# Designing an antibody Fv against a 4Fe-4S ferredoxin-type domain-containing protein

Target: MRVDGTFIGVQVDDAAAQDGAIAAKLTEVCPVDIFADAGGTVQVVEGNVDECVLCRLCMDATPAGTVTILKLYDDEATLA

Starting Fv, numbered sequentially along each chain: VH: QVQLKQSDAELVKPGASVKISCKASGYTYTILLMHWVKQKPEQGLDWIGYIGLYFGLAKYNEKFKDKVTLTADKSSSTASMHLNSLTSEDSAVYFCKRRAKGGAYWGQGTTLTVSS VL: DILMTQSHKFMSTSVGDRVSITCKASQDILPLLAWYQQKPGRSPKVLIYSASKRATGVPDRFTGSGSGTDFTLTISNVQSEDLTDYFCQQIYVTPTTFGVGTKLELK

In silico complex, binder last:
């Protein structure tokens, strides 16, 4: 799944998005509530996407490839 | 600790323009959004929009896009809101606000009075 | 836009009582709701975020509950300093929107 704000794009692997443990973890670690647990699935909260502070907490807390952060202002470069 | 200090109250005439500022201190080097909110006593709170302090890019509530221009000065850590073509409908308290873990930090508010 | 409705503009209570303030969203907002306290002439202070999480330094007599469209702020053992204004905000979509507030008054 992918949800874009003005400055930031958030991408979550479709299979991982259906994993209740992933949903709980992402909701826990994001300091600005970009992720919500919608009945055991990941929801990316569009109104909060641009609040991203590029902290990597969501990427570091989940398996590689689960979450990708895109800098839309920088030609969609991914957050390394 | 993030602190937000807003410019002083303004008394202005209809048709004029005004600039309200919000200086952030204690913020770090990442992308930081500054939100603006209008409060009228009987009409409650309206979200105006936000601006990123690093890149100066703004998002507006459609309701305010022709009234408000948001700017940012990274070197002084200051966000500013410019209101044009003032009418009595613009008389309100204006807040800057920043999201943070465990809630939000609000500026002290700036009272704008538009009076002939 | 999402309409946030607080059904009571005023509520009367006594010190030591338990009071519940409600907020209803016009559509599902998950638990993405904040509760604020505002004293006259002051800026808002966050009490509750994510519908039920208490903000730092907020006394545990303040509790939030609800998800979806129906949300409640409960104040147990009301103190005299709690007799002020309370409002909700949805943080689900832009434009983020606010309830008009509930003023808690001495009975």
């Amino acid at each position: 799944m992918r949800v874009d704000g003005t400055f930031i794009g958030v991408q979550v692997d479709d299979a991982a998005a259906q994993d209740g443990a992933i949903a709980a973890k992402l909701t826990e670690v994001c300091p600005v509530d970009i992720f919500a647990d919608a009945g055991g699935t990941v929801q990316v909260v569009e109104g909060n996407v641009d609040e991203c502070v590029l902290c990597r907490l969501c990427m570091d807390a989940t398996p590689a490839g689960t979450v990708t952060i895109l800098k839309l202002y920088d030609d969609e470069a991914t957050l390394a | 600790q993030v602190q937000l200090k807003q410019s002083d109250a303004e008394l202005v005439k209809p048709g004029a323009s005004v600039k309200i500022s919000c200086k952030a201190s204690g913020y770090t080097y990442t992308i930081l959004l500054m939100h603006w909110v209008k409060q009228k006593p009987e009409q409650g709170l309206d979200w105006i929009g936000y601006i990123g302090l690093y890149f100066g890019l703004a998002k507006y509530n459609e309701k305010f896009k022709d009234k408000v221009t948001l700017t940012a000065d990274k070197s002084s850590s200051t966000a500013s809101m410019h209101l044009n073509s003032l009418t009595s409908e613009d008389s309100a308290v204006y807040f800057c606000k920043r999201r943070a873990k465990g809630g939000a930090y609000w500026g002290q508010g700036t009272t704008l009075t538009v009076s002939s | 836009d999402i309409l946030m409705t607080q059904s009571h503009k005023f509520m009367s209570t006594s010190v030591g009582d338990r009071v519940s303030i409600t907020c209803k969203a016009s559509q599902d907002i998950l638990p993405l709701l904040a509760w604020y306290q505002q004293k006259p002439g002051r800026s808002p202070k966050v009490l509750i975020y994510s519908a039920s999480k208490r903000a730092t330094g907020v006394p545990d007599r303040f509790t939030g509950s609800g998800s979806g469209t129906d949300f409640t702020l409960t104040i147990s053992n009301v103190q005299s300093e709690d007799l002020t204004d309370y409002f909700c905000q949805q943080i689900y979509v832009t434009p983020t929107t606010f309830g008009v507030g509930t003023k808690l008054e001495l009975k």

All structures and binding outcomes here are computed predictions, with no measurements behind them.

## Heavy-chain CDR2 and its neighbours

The first candidate changes heavy-chain F to L at position 55, which contacts target Y73, and light-chain Y to Q at position 92, which hydrogen-bonds to target Q43 and G47. Is the predicted effect on affinity positive, negative or null?

Result: Positive. L55 reaches both target F7 and Y73, while Q92 keeps only the G47 backbone bond. Heavy-chain Y29 and K101 also gain contacts, so the improvement may be partly indirect. This becomes the baseline, the design each candidate builds on until a better one appears.

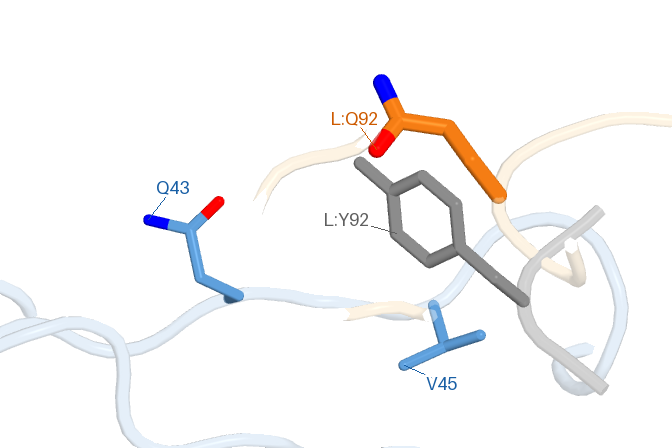
Light-chain Y to Q at position 92 near target Q43 and V45, with the old side chain gray, the new one orange and target residues blue. Dashes in these pictures mark polar contacts in a single prediction; the discussion ignores those that don't recur across predictions.

Heavy-chain L33 nestles against target F7, D50 and E51. The next candidate makes heavy-chain replacements L to Y at 33, L to I at 57 (against target F7) and G to L at 102 (backbone-bonded to target D33), plus light-chain L to S at 30 (grazing target Q43). Is modelled binding an improvement or a regression?

Result: A large regression, and the baseline stays. No reliable complex emerges. Crowding at 33 or 102 is plausible, but unconfirmed.

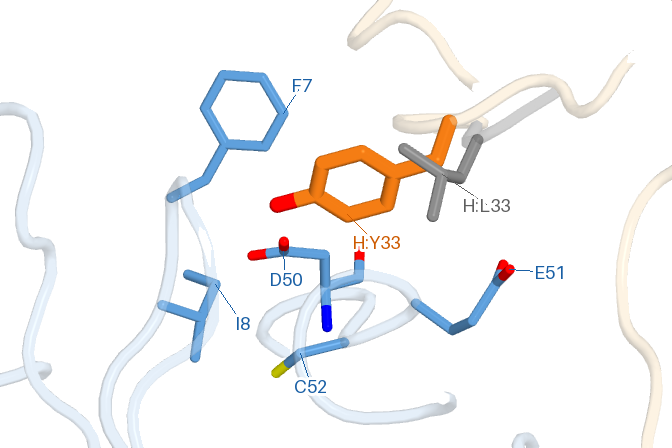
Heavy-chain L to Y at position 33 near target F7, D50 and E51.

Heavy-chain K101 forms a salt bridge with target D33 and bonds to the backbone of target T27, E28, C30 and P31. What binding outcome is expected from K to Q at position 101, with heavy-chain L back to F at 55?

Result: Likely impaired, so neither is kept. F55 touches the same residues as L55, but neutral Q101 loses the salt bridge and the T27 bond, which may explain the decline.

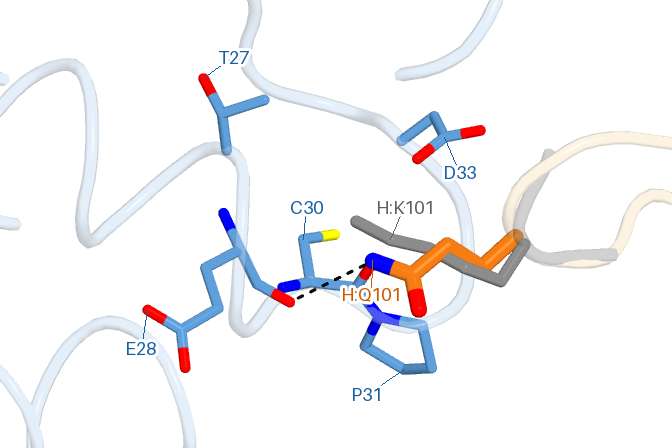
Heavy-chain K to Q at position 101 near target T27, P31 and D33.

Heavy-chain L55 lies against target F7 and Y73, and light-chain I91 against target V45. How do L to K at 55 and I to V at 91 alter the predicted interaction?

Result: Its strength is essentially unaltered, and the baseline stands. K55 retains only Y73, and V91 merely brushes the target, suggesting that both positions tolerate change.

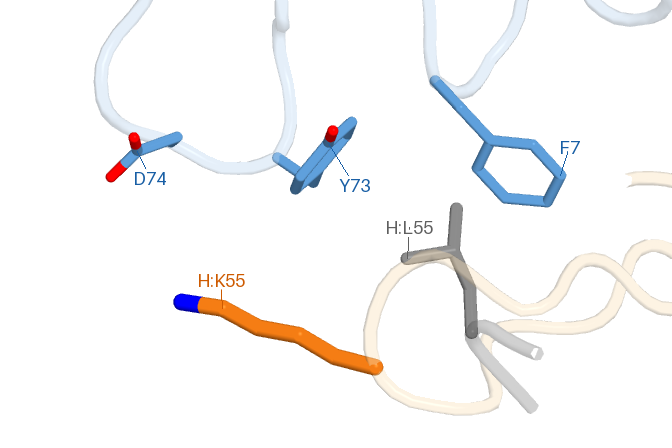
Heavy-chain L to K at position 55 near target F7, Y73 and D74.

Heavy-chain Y50 shares target F7 and D50 with L33 and hydrogen-bonds to D50. How does a candidate with heavy-chain L to K at 33 and Y to V at 50 compare in predicted affinity?

Result: It falls far short and is discarded. The model finds no dependable binding arrangement. Despite the nearby acids, lysine may substitute poorly for leucine's packing, and valine cannot supply tyrosine's hydrogen bond.

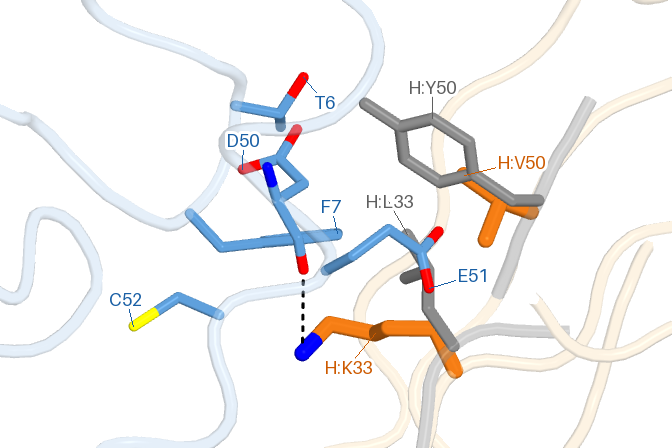
Heavy-chain L to K at 33 and Y to V at 50 near target F7, D50 and E51.

## The light-chain edge and heavy-chain CDR3

Light-chain L32 and I91 both rest against target V45. True or false: L to Q at 32 with I to T at 91 would outperform the baseline in predicted binding.

Result: True, and both carry forward. Q32 still meets V45, while T91 only skims target V45, G47 and N48. Polar groups may suit this edge, though the contacts show no clear gain.

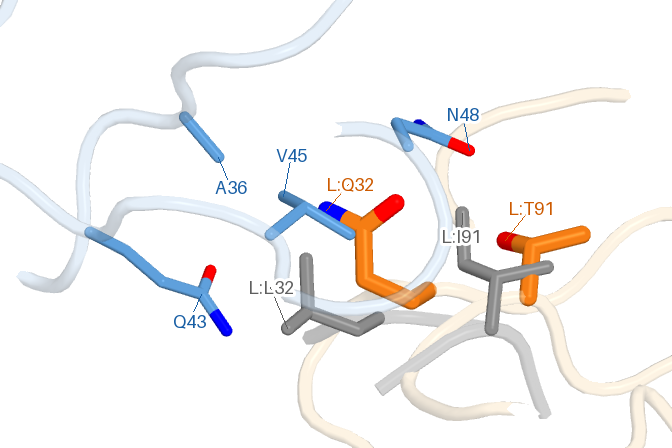
Light-chain L to Q at 32 and I to T at 91 near target V45 and N48.

Heavy-chain A100, K101 and G102 face target D33, with K101 making the salt bridge. This candidate has A to Y at 100, K to H at 101 and G to Y at 102, plus light-chain P to E at 31, which lacks steady contact. Is the computed effect on affinity positive, negative or null?

Result: Roughly null, so none is adopted. H101 hydrogen-bonds to D33 and keeps the target C30 and P31 backbone bonds. Y102 adds packing against D33, perhaps offsetting the lost salt bridge.

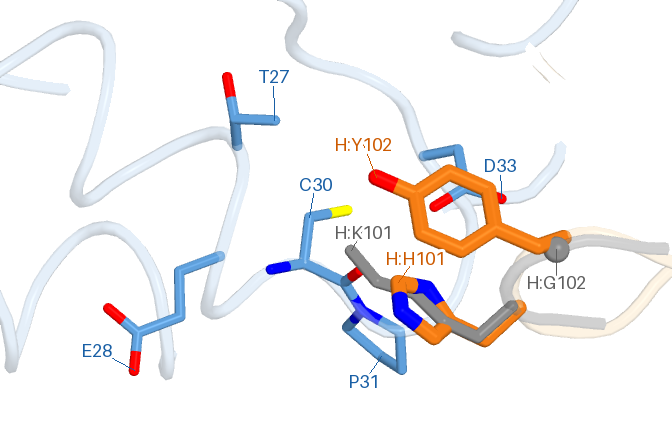
Heavy-chain K to H at 101 and G to Y at 102 near target P31 and D33.

Consider heavy-chain L to R at 33, against target F7, D50 and E51, with K to E at 101, paired with target D33. Is predicted binding an improvement or a regression?

Result: A severe regression, leaving the baseline in place. The complex cannot be modelled with confidence. Glutamate probably repels D33, and arginine may fit poorly in leucine's space.

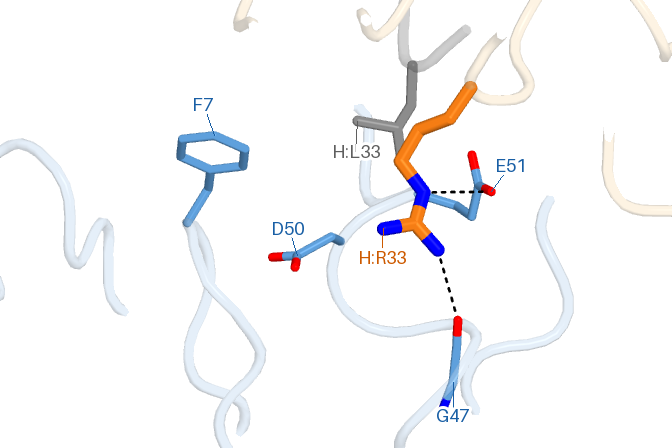
Heavy-chain L to R at position 33 near target F7, D50 and E51.

## Heavy-chain CDR2 and light-chain CDR3

Heavy-chain Y50 hydrogen-bonds to target D50, heavy-chain G52 grazes target F7, and light-chain V93 and T94 skim target G47. What is expected of binding with Y to F at 50, G to D at 52, V to A at 93 and T to I at 94?

Result: Likely impaired, and the set is dropped. F50 preserves the packing but lacks the hydroxyl that bonds to D50, a plausible cause. The other replacements remain marginal contacts.

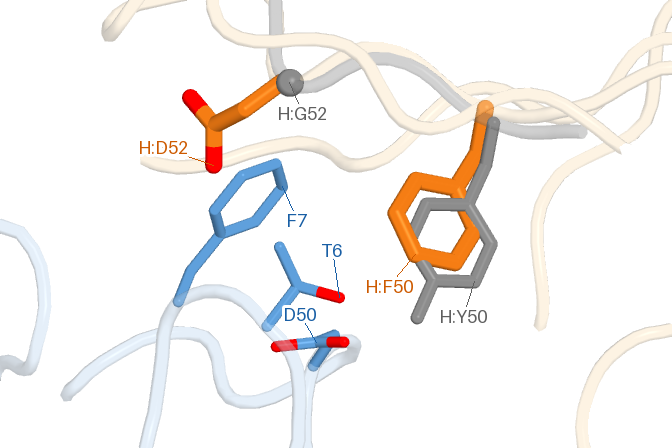
Heavy-chain Y to F at 50 and G to D at 52 near target F7 and D50.

Heavy-chain L57 leans on target F7, and light-chain V93 brushes target E46 and G47. How do L to V at 57 and V to L at 93 alter the modelled interaction?

Result: It is diminished, so the baseline holds. V57 still meets F7, and L93 now presses against E46. The contacts do not explain the loss.

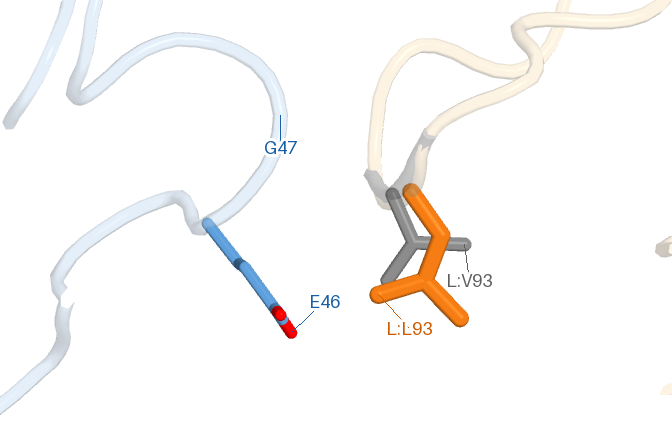
Light-chain V to L at position 93 near target E46 and G47.

Heavy-chain R99 forms a salt bridge with target D33 and bonds to the target V32 backbone. This candidate has heavy-chain R to L at 99, Y to R at 50 (on target F7 and D50) and A to Y at 58 (grazing F7), plus light-chain Q to L at 32 (on target V45). How does its predicted affinity compare?

Result: It falls well below the baseline, which remains. L99 loses both polar links, and R50 gains a salt bridge to D50 but leaves F7. The new charge pair apparently cannot make up for these losses.

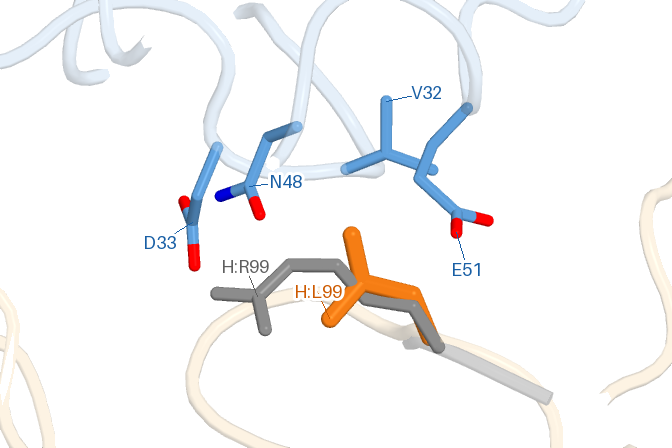
Heavy-chain R to L at position 99 near target V32, D33, N48 and E51.

Heavy-chain Y29 contacts target V53, and light-chain Q92 now bonds to target Q43 as well as G47. True or false: Y to L at 29 with Q to K at 92 would outperform the baseline in modelled binding.

Result: False, it would underperform, and is set aside. L29 loses steady contact, K92 loses the Q43 bond, and heavy-chain G102 releases target D33. Any of these could contribute.

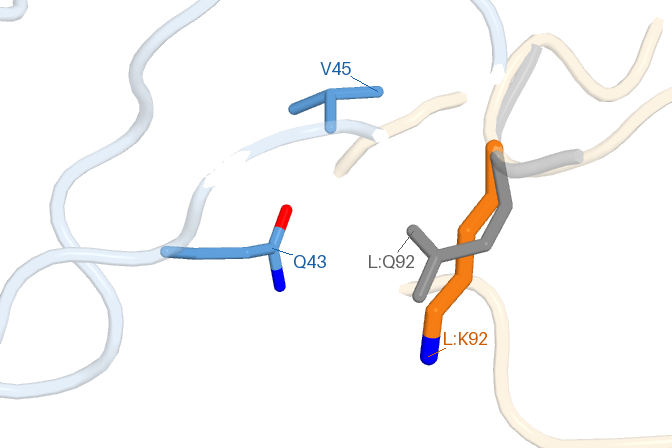
Light-chain Q to K at position 92 near target Q43 and V45.

## Heavy-chain CDR1 and its surroundings

Heavy-chain I31 contacts target L54, while heavy-chain G52 hardly reaches target F7. Is the predicted effect of I to L at 31 and G to L at 52 positive, negative or null?

Result: Positive, giving a new baseline. L31 spans target V53 and L54, and L52 settles against F7, probably burying more hydrophobic surface. Heavy-chain Y29, L57 and K59 also gain contacts with target C55, Y73 and T6, respectively.

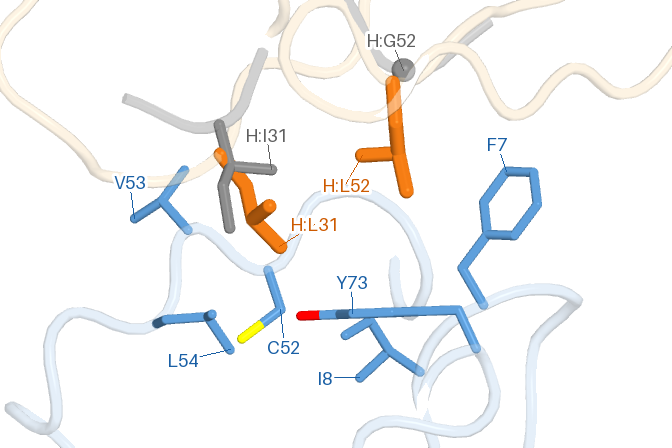
Heavy-chain I to L at 31 and G to L at 52 near target F7, V53 and L54.

Heavy-chain Y29 lies on target V53 and C55, and heavy-chain A100 skims target P31 and D33. Do Y to F at 29 and A to T at 100 bring an improvement or a regression in predicted binding?

Result: A regression, so neither is retained. F29 has no steady contact, T100 stays marginal, and heavy-chain R99 loses its packing against target V32. The loops may have shifted.

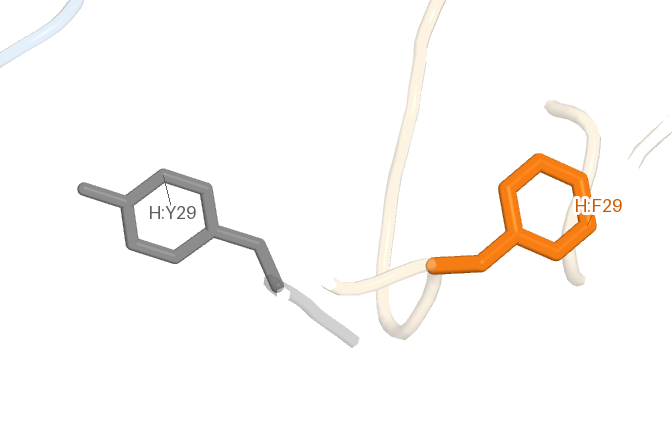
Heavy-chain Y to F at position 29, with the old binder laid onto the new pose and no target residue close enough to draw.

Heavy-chain T30 grazes target V53 and L54. What binding outcome is expected from T to P at 30, with heavy-chain M to L at 34 and G to N at 56 (neither in steady contact) and light-chain T to I at 94 (skimming target G47)?

Result: Likely improved, and all join the baseline. P30 rests against L54 and may stiffen the loop. The others add no contacts, although indirect contributions are possible.

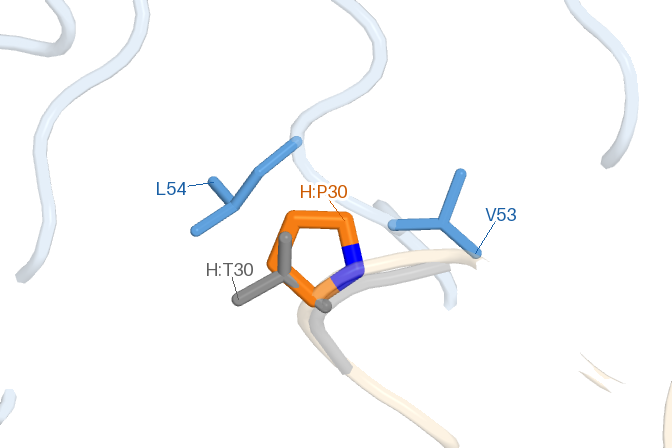
Heavy-chain T to P at position 30 near target V53 and L54.

Heavy-chain Y29 meets target V53 and C55, and L33 meets target F7, D50 and E51. How do Y to F at 29 and L to I at 33 alter the predicted interaction?

Result: It is greatly diminished, and both are rejected. F29 keeps its contacts this time, but I33 retains only D50. This suggests that leucine's shape matters, beyond its hydrophobicity.

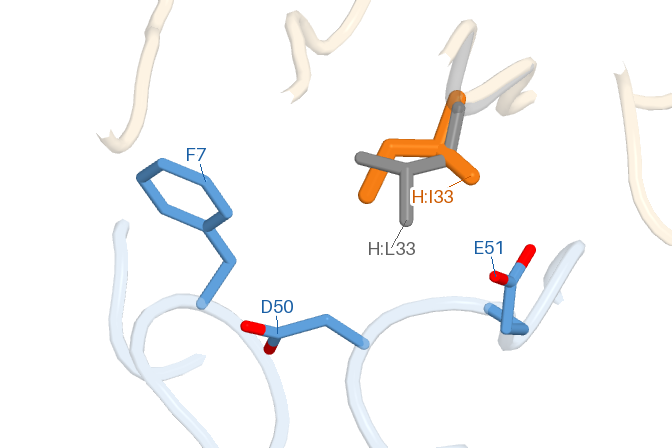
Heavy-chain L to I at position 33 near target F7, D50 and E51.

## The whole interface

The best design is the candidate that introduces heavy-chain P30. It has a confidently modelled interface and is predicted to bind far better than the start.

Final Fv: VH: QVQLKQSDAELVKPGASVKISCKASGYTYPLLLLHWVKQKPEQGLDWIGYILLYLNLAKYNEKFKDKVTLTADKSSSTASMHLNSLTSEDSAVYFCKRRAKGGAYWGQGTTLTVSS VL: DILMTQSHKFMSTSVGDRVSITCKASQDILPQLAWYQQKPGRSPKVLIYSASKRATGVPDRFTGSGSGTDFTLTISNVQSEDLTDYFCQQTQVIPTTFGVGTKLELK

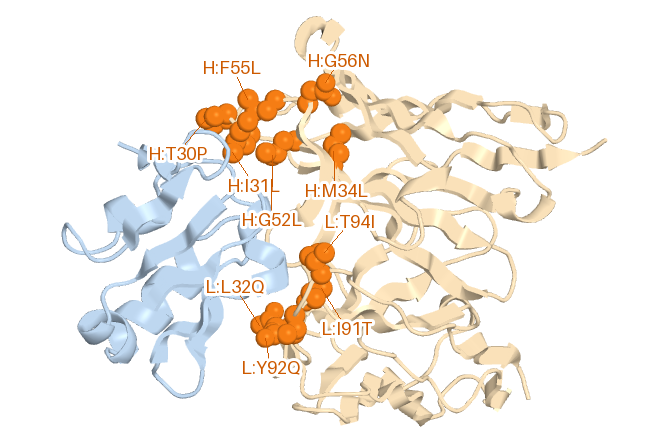
The final complex, with the target pale blue, the binder pale orange and side chains that differ from the start shown as orange spheres.

The predictions favor hydrophobic cover over target F7 and Y73, from heavy-chain leucines at 33, 52, 55 and 57, and over target V53, L54 and C55, from heavy-chain Y29, P30 and L31. Position 33 looks least forgiving: every candidate replacing its leucine fares far worse, although each carries other replacements too.

For the target's acids, they favor positive charges or hydrogen-bond donors on the heavy chain: R99 and K101 for D33, Y50 for D50, and H35 for E51. At the light-chain edge, polar Q32, T91 and Q92 suit the surface around target Q43, V45 and G47.

On the heavy chain, they argue against an acid at 101, a hydrophobic residue at 99, and giving up tyrosine at 29 or 50. Because replacements always come in groups, these preferences remain inferences.